The target is a dirigent protein from Nepetoideae.

Target sequence: MARKLMLFHMLMALSMLTARLEARGKFPIVHFIDAMSRPIDLHIRSGGLSSSAQLQPGQDYGMRLKVDDVHSVMSVCGSTFASFNAYEPARDKGYAAVFWRGSYKGFYMSHNKVHWNLVARWEYE

Starting nanobody, numbered sequentially along the chain: QVQLVESGGGLVQAGGSLRLSCAASGSFSYIIIMGWYRQAPGKERELVAAIRSFGRTNYADSVKGRFTISRDNAKNTVYLQMNSLKPEDTAVYYCNFLIVIREGGRNRMKRYWGKGTPVTVSS

Structure prediction before any mutation:
């Protein structure tokens, strides 16, 4: 009885520690989805940090956040661009993910991949 | 507020090589496309080569296999390596960048041209 109870508590403590360690990386994952027939360029900035990625048609690129701050995006497709905030603490904190779908009209946003809002249209010269 | 400075043109014999450079200076957010155009006397300006930020290139058919475009993003510079030059490559070469700048709190996409650098290929 006592050995089984101690093992149970040790396993529960390890499970909770594992959950705490996983939660430490607990900003939403920001997904960028290329729903076009062409590559989409992403240029991402937050504070003084920057990164870039190119999506291929059909690609879903997941980005983990390093800071809980606004992440702005300049996206390029062909000779057009779109800009939007891919992560905003007030909008997105508390969700597991933020999804951005690059389509012919522009970028749609969703927290659940079911309800999509057009947020940024492609702009031309 | 943005200037493009070309260099590397000149006179060269057929079969020779030249390397053109063009650097952007000034205030801008991001360079989308770097490219080279040329205009020979009595002809319309034509695209020679273009390169995007992730390295995808586009070449005119008349230069494929002989010219190579490259970019150095840290220096905001584009290069055109021109090999196996022919007299028909004689033209003024212009660099052209498609750039996102910030004006009045908005991002705007604008195209900038260099002043041109002459290239003469003698037979």
């Amino acid at each position: 009885m006592a050995r089984k109870l101690m093992l149970f508590h040790m396993l529960m403590a390890l499970s909770m520690l594992t959950a705490r360690l996983e939660a430490r990386g607990k900003f939403p994952i920001v997904h960028f989805i290329d729903a076009m027939s062409r590559p989409i360029d992403l240029h991402i900035r937050s504070g003084g940090l920057s990164s870039s990625a190119q999506l291929q048609p059909g690609q879903d690129y997941g980005m983990r956040l390093k800071v809980d701050d606004v992440h702005s995006v300049m996206s390029v497709c062909g000779s057009t661009f779109a800009s939007f905030n891919a992560y905003e603490p007030a909008r997105d904190k508390g969700y597991a993910a933020v999804f951005w779908r690059g389509s012919y009209k522009g970028f749609y946003m969703s927290h659940n991949k079911v309800h999509w809002n057009l947020v940024a249209r492609w702009e031309y010269e | 507020q943005v200037q493009l400075v070309e260099s590397g043109g000149g006179l060269v014999q057929a079969g020779g090589s030249l390397r053109l450079s063009c650097a952007a200076s000034g205030s801008f957010s991001y360079i989308i496309i770097m490219g080279w155009y040329r205009q020979a006397p009595g002809k319309e300006r034509e695209l020679v080569a273009a390169i995007r930020s992730f390295g995808r290139t586009n070449y005119a058919d008349s230069v494929k296999g002989r010219f190579t475009i490259s970019r150095d993003n840290a220096k905001n510079t584009v290069y055109l390596q021109m090999n196996s030059l022919k007299p028909e490559d004689t033209a003024v070469y212009y660099c052209n960048f498609l750039i996102v700048i910030r004006e009045g709190g908005r991002n705007r996409m604008k195209r900038y041209w260099g002043k041109g650098t002459p290239v003469t290929v003698s037979s």

All structures and outcomes here come from computation, not laboratory measurement.

What does Y30F+R56Y do to the starting design, our template? The binder's Y30, in CDR1, rests against target H43, while its R56, in CDR2, only grazes target P39.

Result: The pair is predicted to diminish binding, and the template stays. The mutant has no reliable pose, and the effect of removing the tyrosine hydroxyl cannot be separated from that of replacing the arginine.

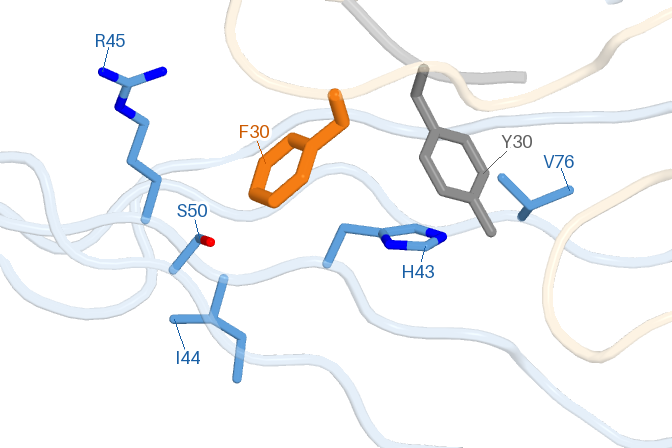
Y30F near target H43, I44, R45, S50 and V76, with the old side chain gray, the new one orange and target residues blue. Only one of the repeated predictions is pictured each time, with dashes for its possible hydrogen bonds; the text counts only contacts that most of the models share.

Is there room for an extra methyl group with S53T? This CDR2 serine lightly brushes target H43.

Result: Predicted binding diminishes, so the serine remains. Threonine's branch may crowd the loop, but with no dependable pose, that is a guess.

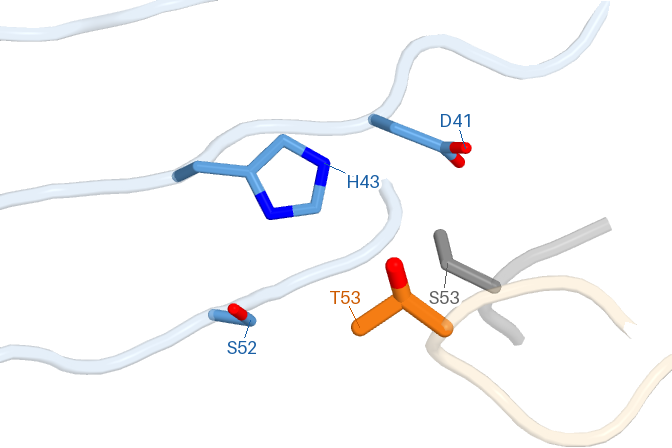
S53T beside target D41, H43 and S52.

What about Y30Q+R52S? The binder's Y30 lies against target H43, and its R52, in CDR2, hydrogen-bonds to the backbone of target G78.

Result: This mutant is predicted to diminish binding and is set aside. Its placement is uncertain. Glutamine lacks a flat ring and serine lacks arginine's reach, so either change could be responsible.

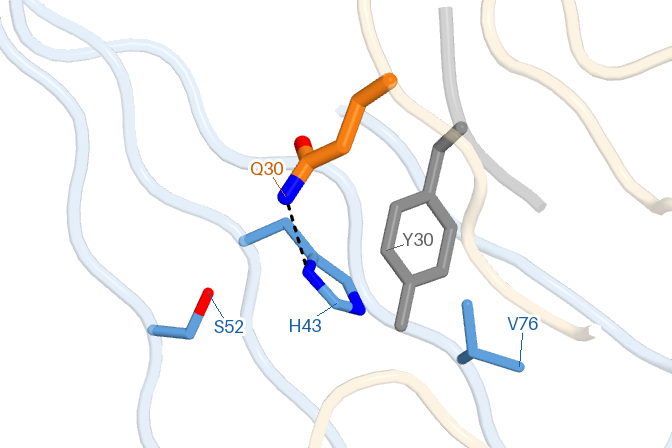
Y30Q with target H43, S52 and V76.

How does N107L fare? In CDR3, the polar N107 makes only glancing contact with target M74, F81 and S83.

Result: The mutation is predicted to boost binding and joins the template. L107 packs against target F81. Leucine is close to asparagine in size but nonpolar, which probably suits a surface built from methionine and phenylalanine.

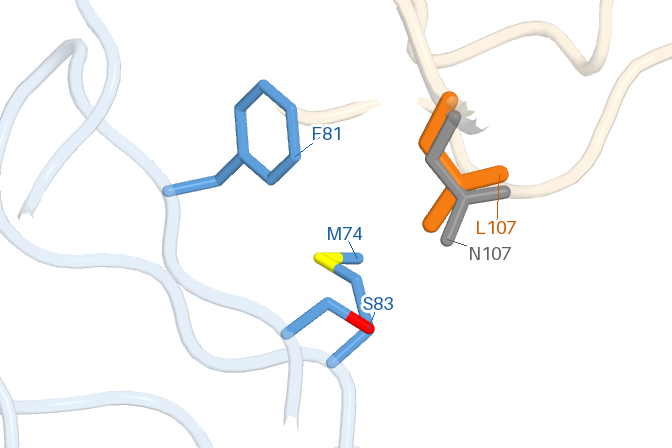
N107L beside target M74, F81 and S83.

What happens with Y30F+L107N? In the new template, Y30 hydrogen-bonds to target H43 and presses against H43, M74 and V76, while the binder's L107 meets target F81.

Result: Binding is predicted to diminish, and both mutations are dropped. No trustworthy pose emerges. Undoing the helpful leucine could suffice to explain this, so the value of the tyrosine hydroxyl remains open.

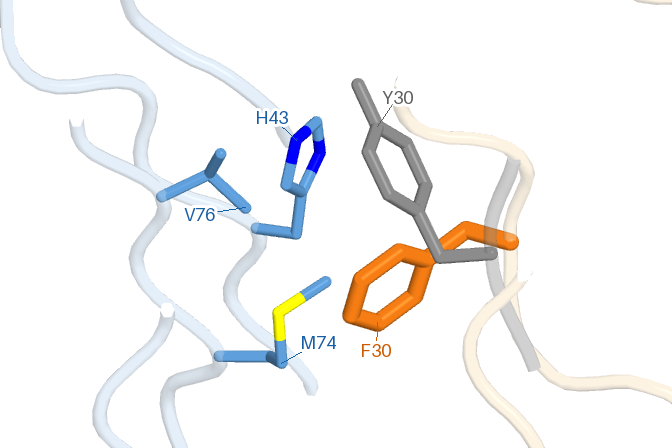
Y30F with target H43, M74 and V76, the mutant laid onto the earlier design's pose.

What would you expect from F28I+R111T? F28, in CDR1, has no lasting contact with the target, and R111, in CDR3, forms a salt bridge with target E125.

Result: The pair is predicted to diminish binding sharply, leaving the template unchanged. The mutant cannot be placed with confidence. Short, neutral threonine cannot make the salt bridge, a plausible cause, although F28 might also support its own loop.

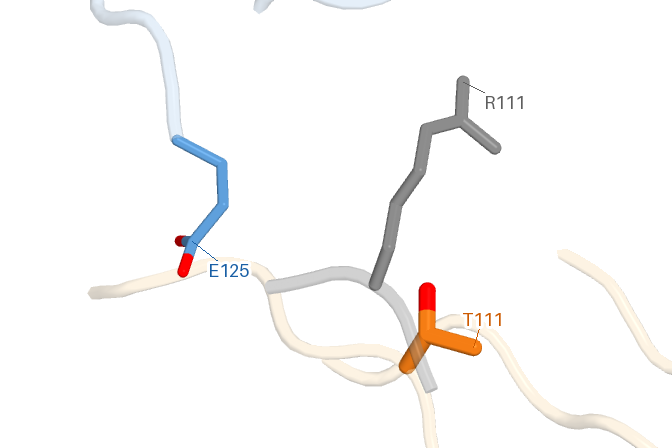
R111T and target E125.

Can leucine stand in for methionine in M109L? This CDR3 residue lies across target S79, T80, F81 and E125.

Result: Here the swap is predicted to diminish binding, so M109 stays. There is no reliable pose to inspect, but a shorter, branched side chain may struggle to span those residues in the template's present orientation.

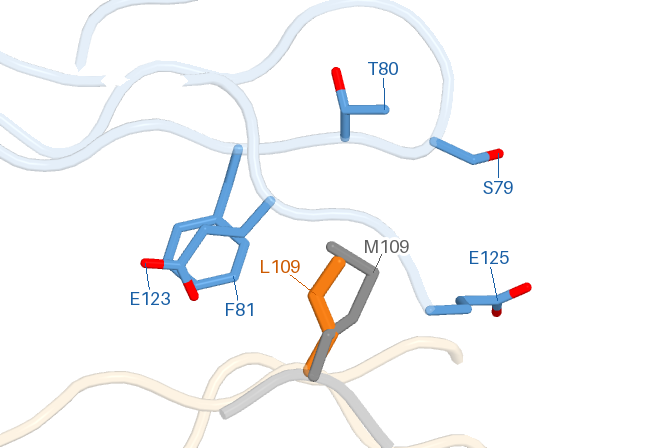
M109L with target S79, T80, F81, E123 and E125, the mutant laid onto the earlier design's pose.

What comes of S29Y+Y30F in CDR1? S29 makes no consistent target contact, while Y30 has its hydrogen bond to target H43 and packs against H43, M74 and V76.

Result: A large boost in binding is predicted, and this mutant becomes the template. The binder shifts, setting Y29 against target R45 and F30 against H43, I44, R45 and S50. Elsewhere, the binder's I32 gains target H43, L107 gains S72, and M109 gains M74 while leaving E125.

The two rings probably suit the flat faces of histidine and arginine. Y30F has already appeared in two losing mutants, so its value may depend on its neighbours, and neither mutation can take sole credit.

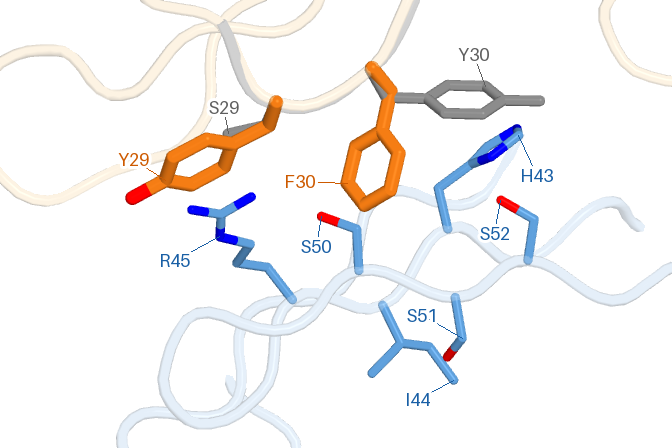
S29Y+Y30F with target H43, I44, R45, S50, S51 and S52, the old binder laid onto the new pose.

How does the interface respond to Y29R? The binder's Y29 currently leans on target R45.

Result: Predicted binding diminishes steeply, and Y29 is kept. The pose becomes uncertain. Repulsion between two positively charged arginines is the likely reason.

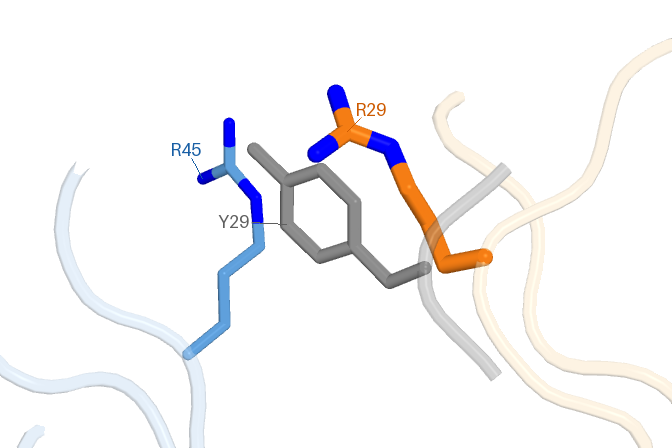
Y29R and target R45.

What does R52H+S53I do in CDR2? The binder's R52 hydrogen-bonds to the backbone of target G78, and its S53 skims target H43.

Result: These mutations are predicted to diminish binding greatly and are discarded. H52 only grazes target G78, and I53 scarcely reaches M74 and V76. The binder moves: F30 gains target M74 and F54 gains H43 and V76, but Y29 loses R45 and F30 loses I44 and S50. Histidine's shorter reach, isoleucine's bulk or both may dislodge the CDR1 rings.

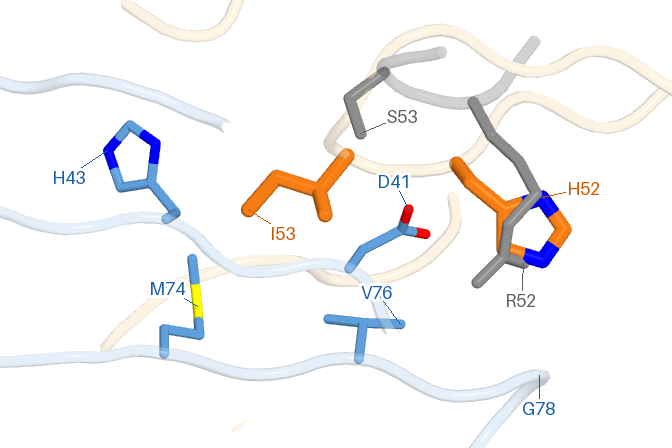
R52H+S53I with target D41, H43, M74, V76 and G78.

How do a ring and a branched chain compare in F54L? This CDR2 phenylalanine covers target D41, S52, A53 and Q54.

Result: Leucine is predicted to diminish binding, so the ring stays. L54 touches only target D41 and H43, and the pose shifts. The binder picks up contacts with target M74 and F81 and a hydrogen bond from S53 to target H43, but both CDR1 rings leave R45, and F30 also leaves I44. The broad ring at 54 seems to help hold the binder's orientation.

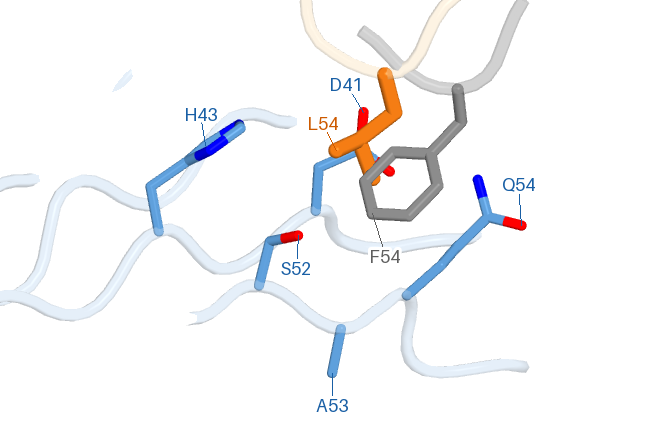
F54L with target D41, H43, S52, A53 and Q54.

What does reversing a charge with R102E do? This CDR3 arginine has just a faint contact with target S72.

Result: The reversal is predicted to boost binding and is carried forward. E102 makes no steady target contact, so the contacts do not explain the gain. Less positive charge in the vicinity of target R45 is one possibility.

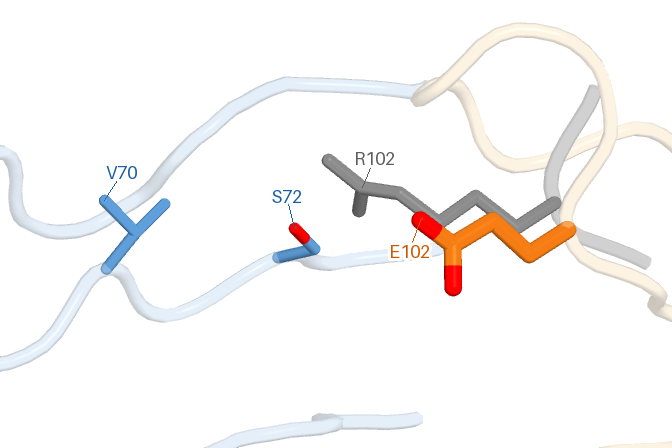
R102E near target V70 and S72.

What about I99V+M109L in CDR3? I99 has no persistent target contact, and M109 now sits against target M74 and F81.

Result: Together they are predicted to boost binding, giving a new template. V99 still makes no steady contact, and L109 keeps both partners. The binder's L98 gains target F81, and R111 now packs against E125. M109L alone lost earlier, but position 109 has since moved onto a more uniformly nonpolar patch that may suit leucine. V99 or other intervening mutations could also account for the difference.

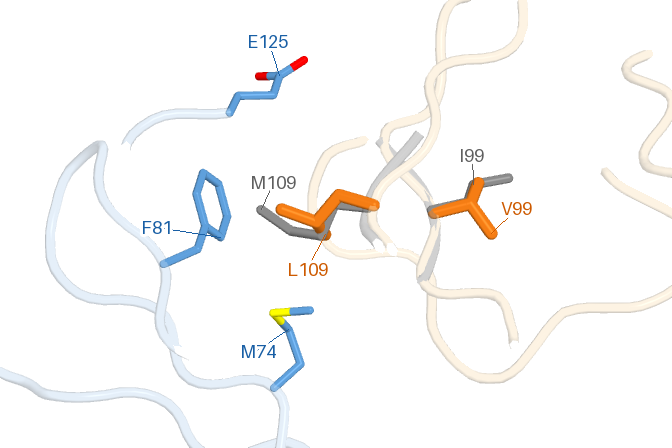
I99V+M109L with target M74, F81 and E125.

What happens when F30S puts a small polar group in CDR1? F30 nestles against target H43, I44, R45 and S50.

Result: The prediction is diminished binding, and F30 is retained. S30 touches and hydrogen-bonds to target H43 but loses the other three partners. The binder's E102 gains a salt bridge with target R45, while R111 loses its packing on E125. The new polar bonds apparently do not repay the lost packing.

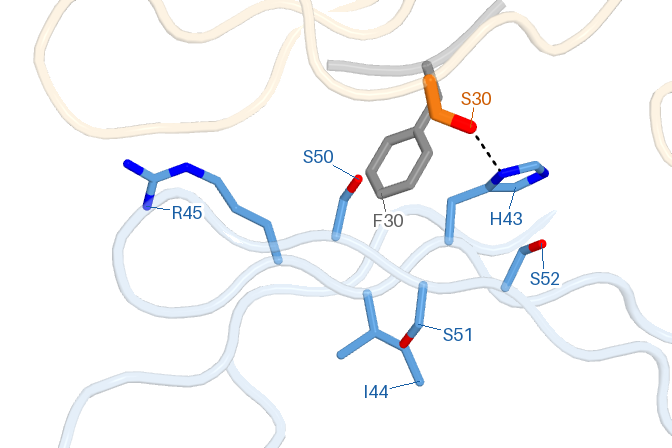
F30S with target H43, I44, R45, S50, S51 and S52.

How does a negative charge fare in Y29D? The tyrosine it replaces lies against target R45.

Result: Predicted binding is essentially unchanged, so the template keeps Y29. D29 both packs against target R45 and forms a salt bridge with it, and the binder's E102 also contacts R45. Charge attraction probably compensates for the missing ring, which fits arginine's poor showing here.

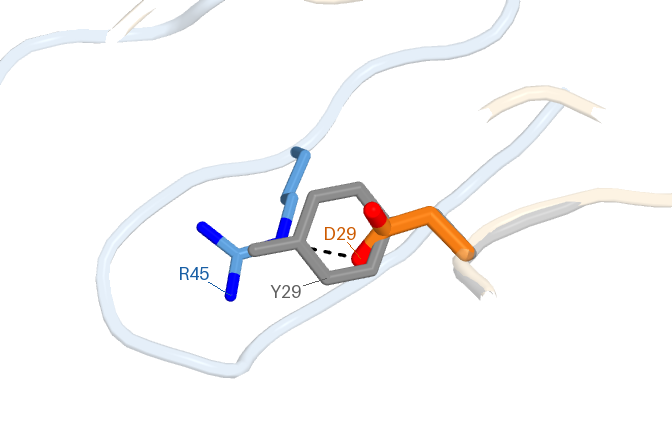
Y29D and target R45.

The best design overall carries S29Y+Y30F+I99V+R102E+N107L+M109L. It is predicted to bind far better than the starting nanobody, with a confidently modelled interface.

Final sequence: QVQLVESGGGLVQAGGSLRLSCAASGSFYFIIIMGWYRQAPGKERELVAAIRSFGRTNYADSVKGRFTISRDNAKNTVYLQMNSLKPEDTAVYYCNFLVVIEEGGRLRLKRYWGKGTPVTVSS

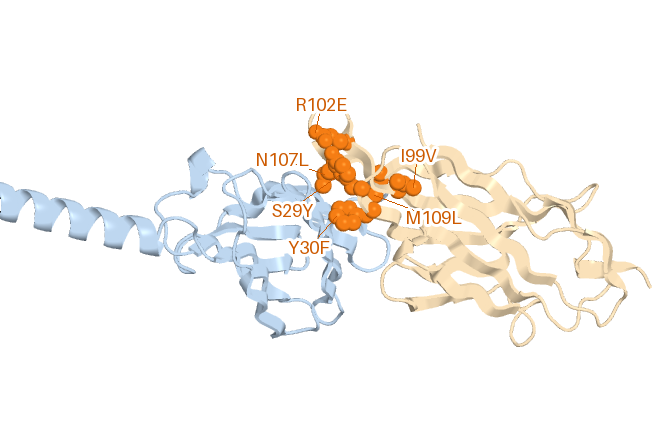
The whole final complex, with the target pale blue, the binder pale orange and the side chains that differ from the start as orange spheres.

What, then, does this target want from a binder? Along its strands, the predictions favor aromatic rings: binder F30 over target H43, I44, R45 and S50, and binder F54 over target D41, S52, A53 and Q54. Binder position 29 faces target R45 and does about equally well with tyrosine or aspartate.

On the target's nonpolar patch of V73, M74, V76 and F81, they favor hydrophobic side chains, supplied by binder I32, L98, V100, L107 and L109. Of these, only L107 has a benefit shown in isolation, and leucine at 109 depends on context. Glutamate is preferred to arginine at binder position 102, for unclear reasons.

The modelled interface also keeps two binder arginines, R52 for the backbone of target G78 and R111 for target E125, though each was replaced only alongside another mutation. The predictions argue against a positive charge at binder position 29, serine at 30, leucine at 54 and, more tentatively, a branched side chain at 53.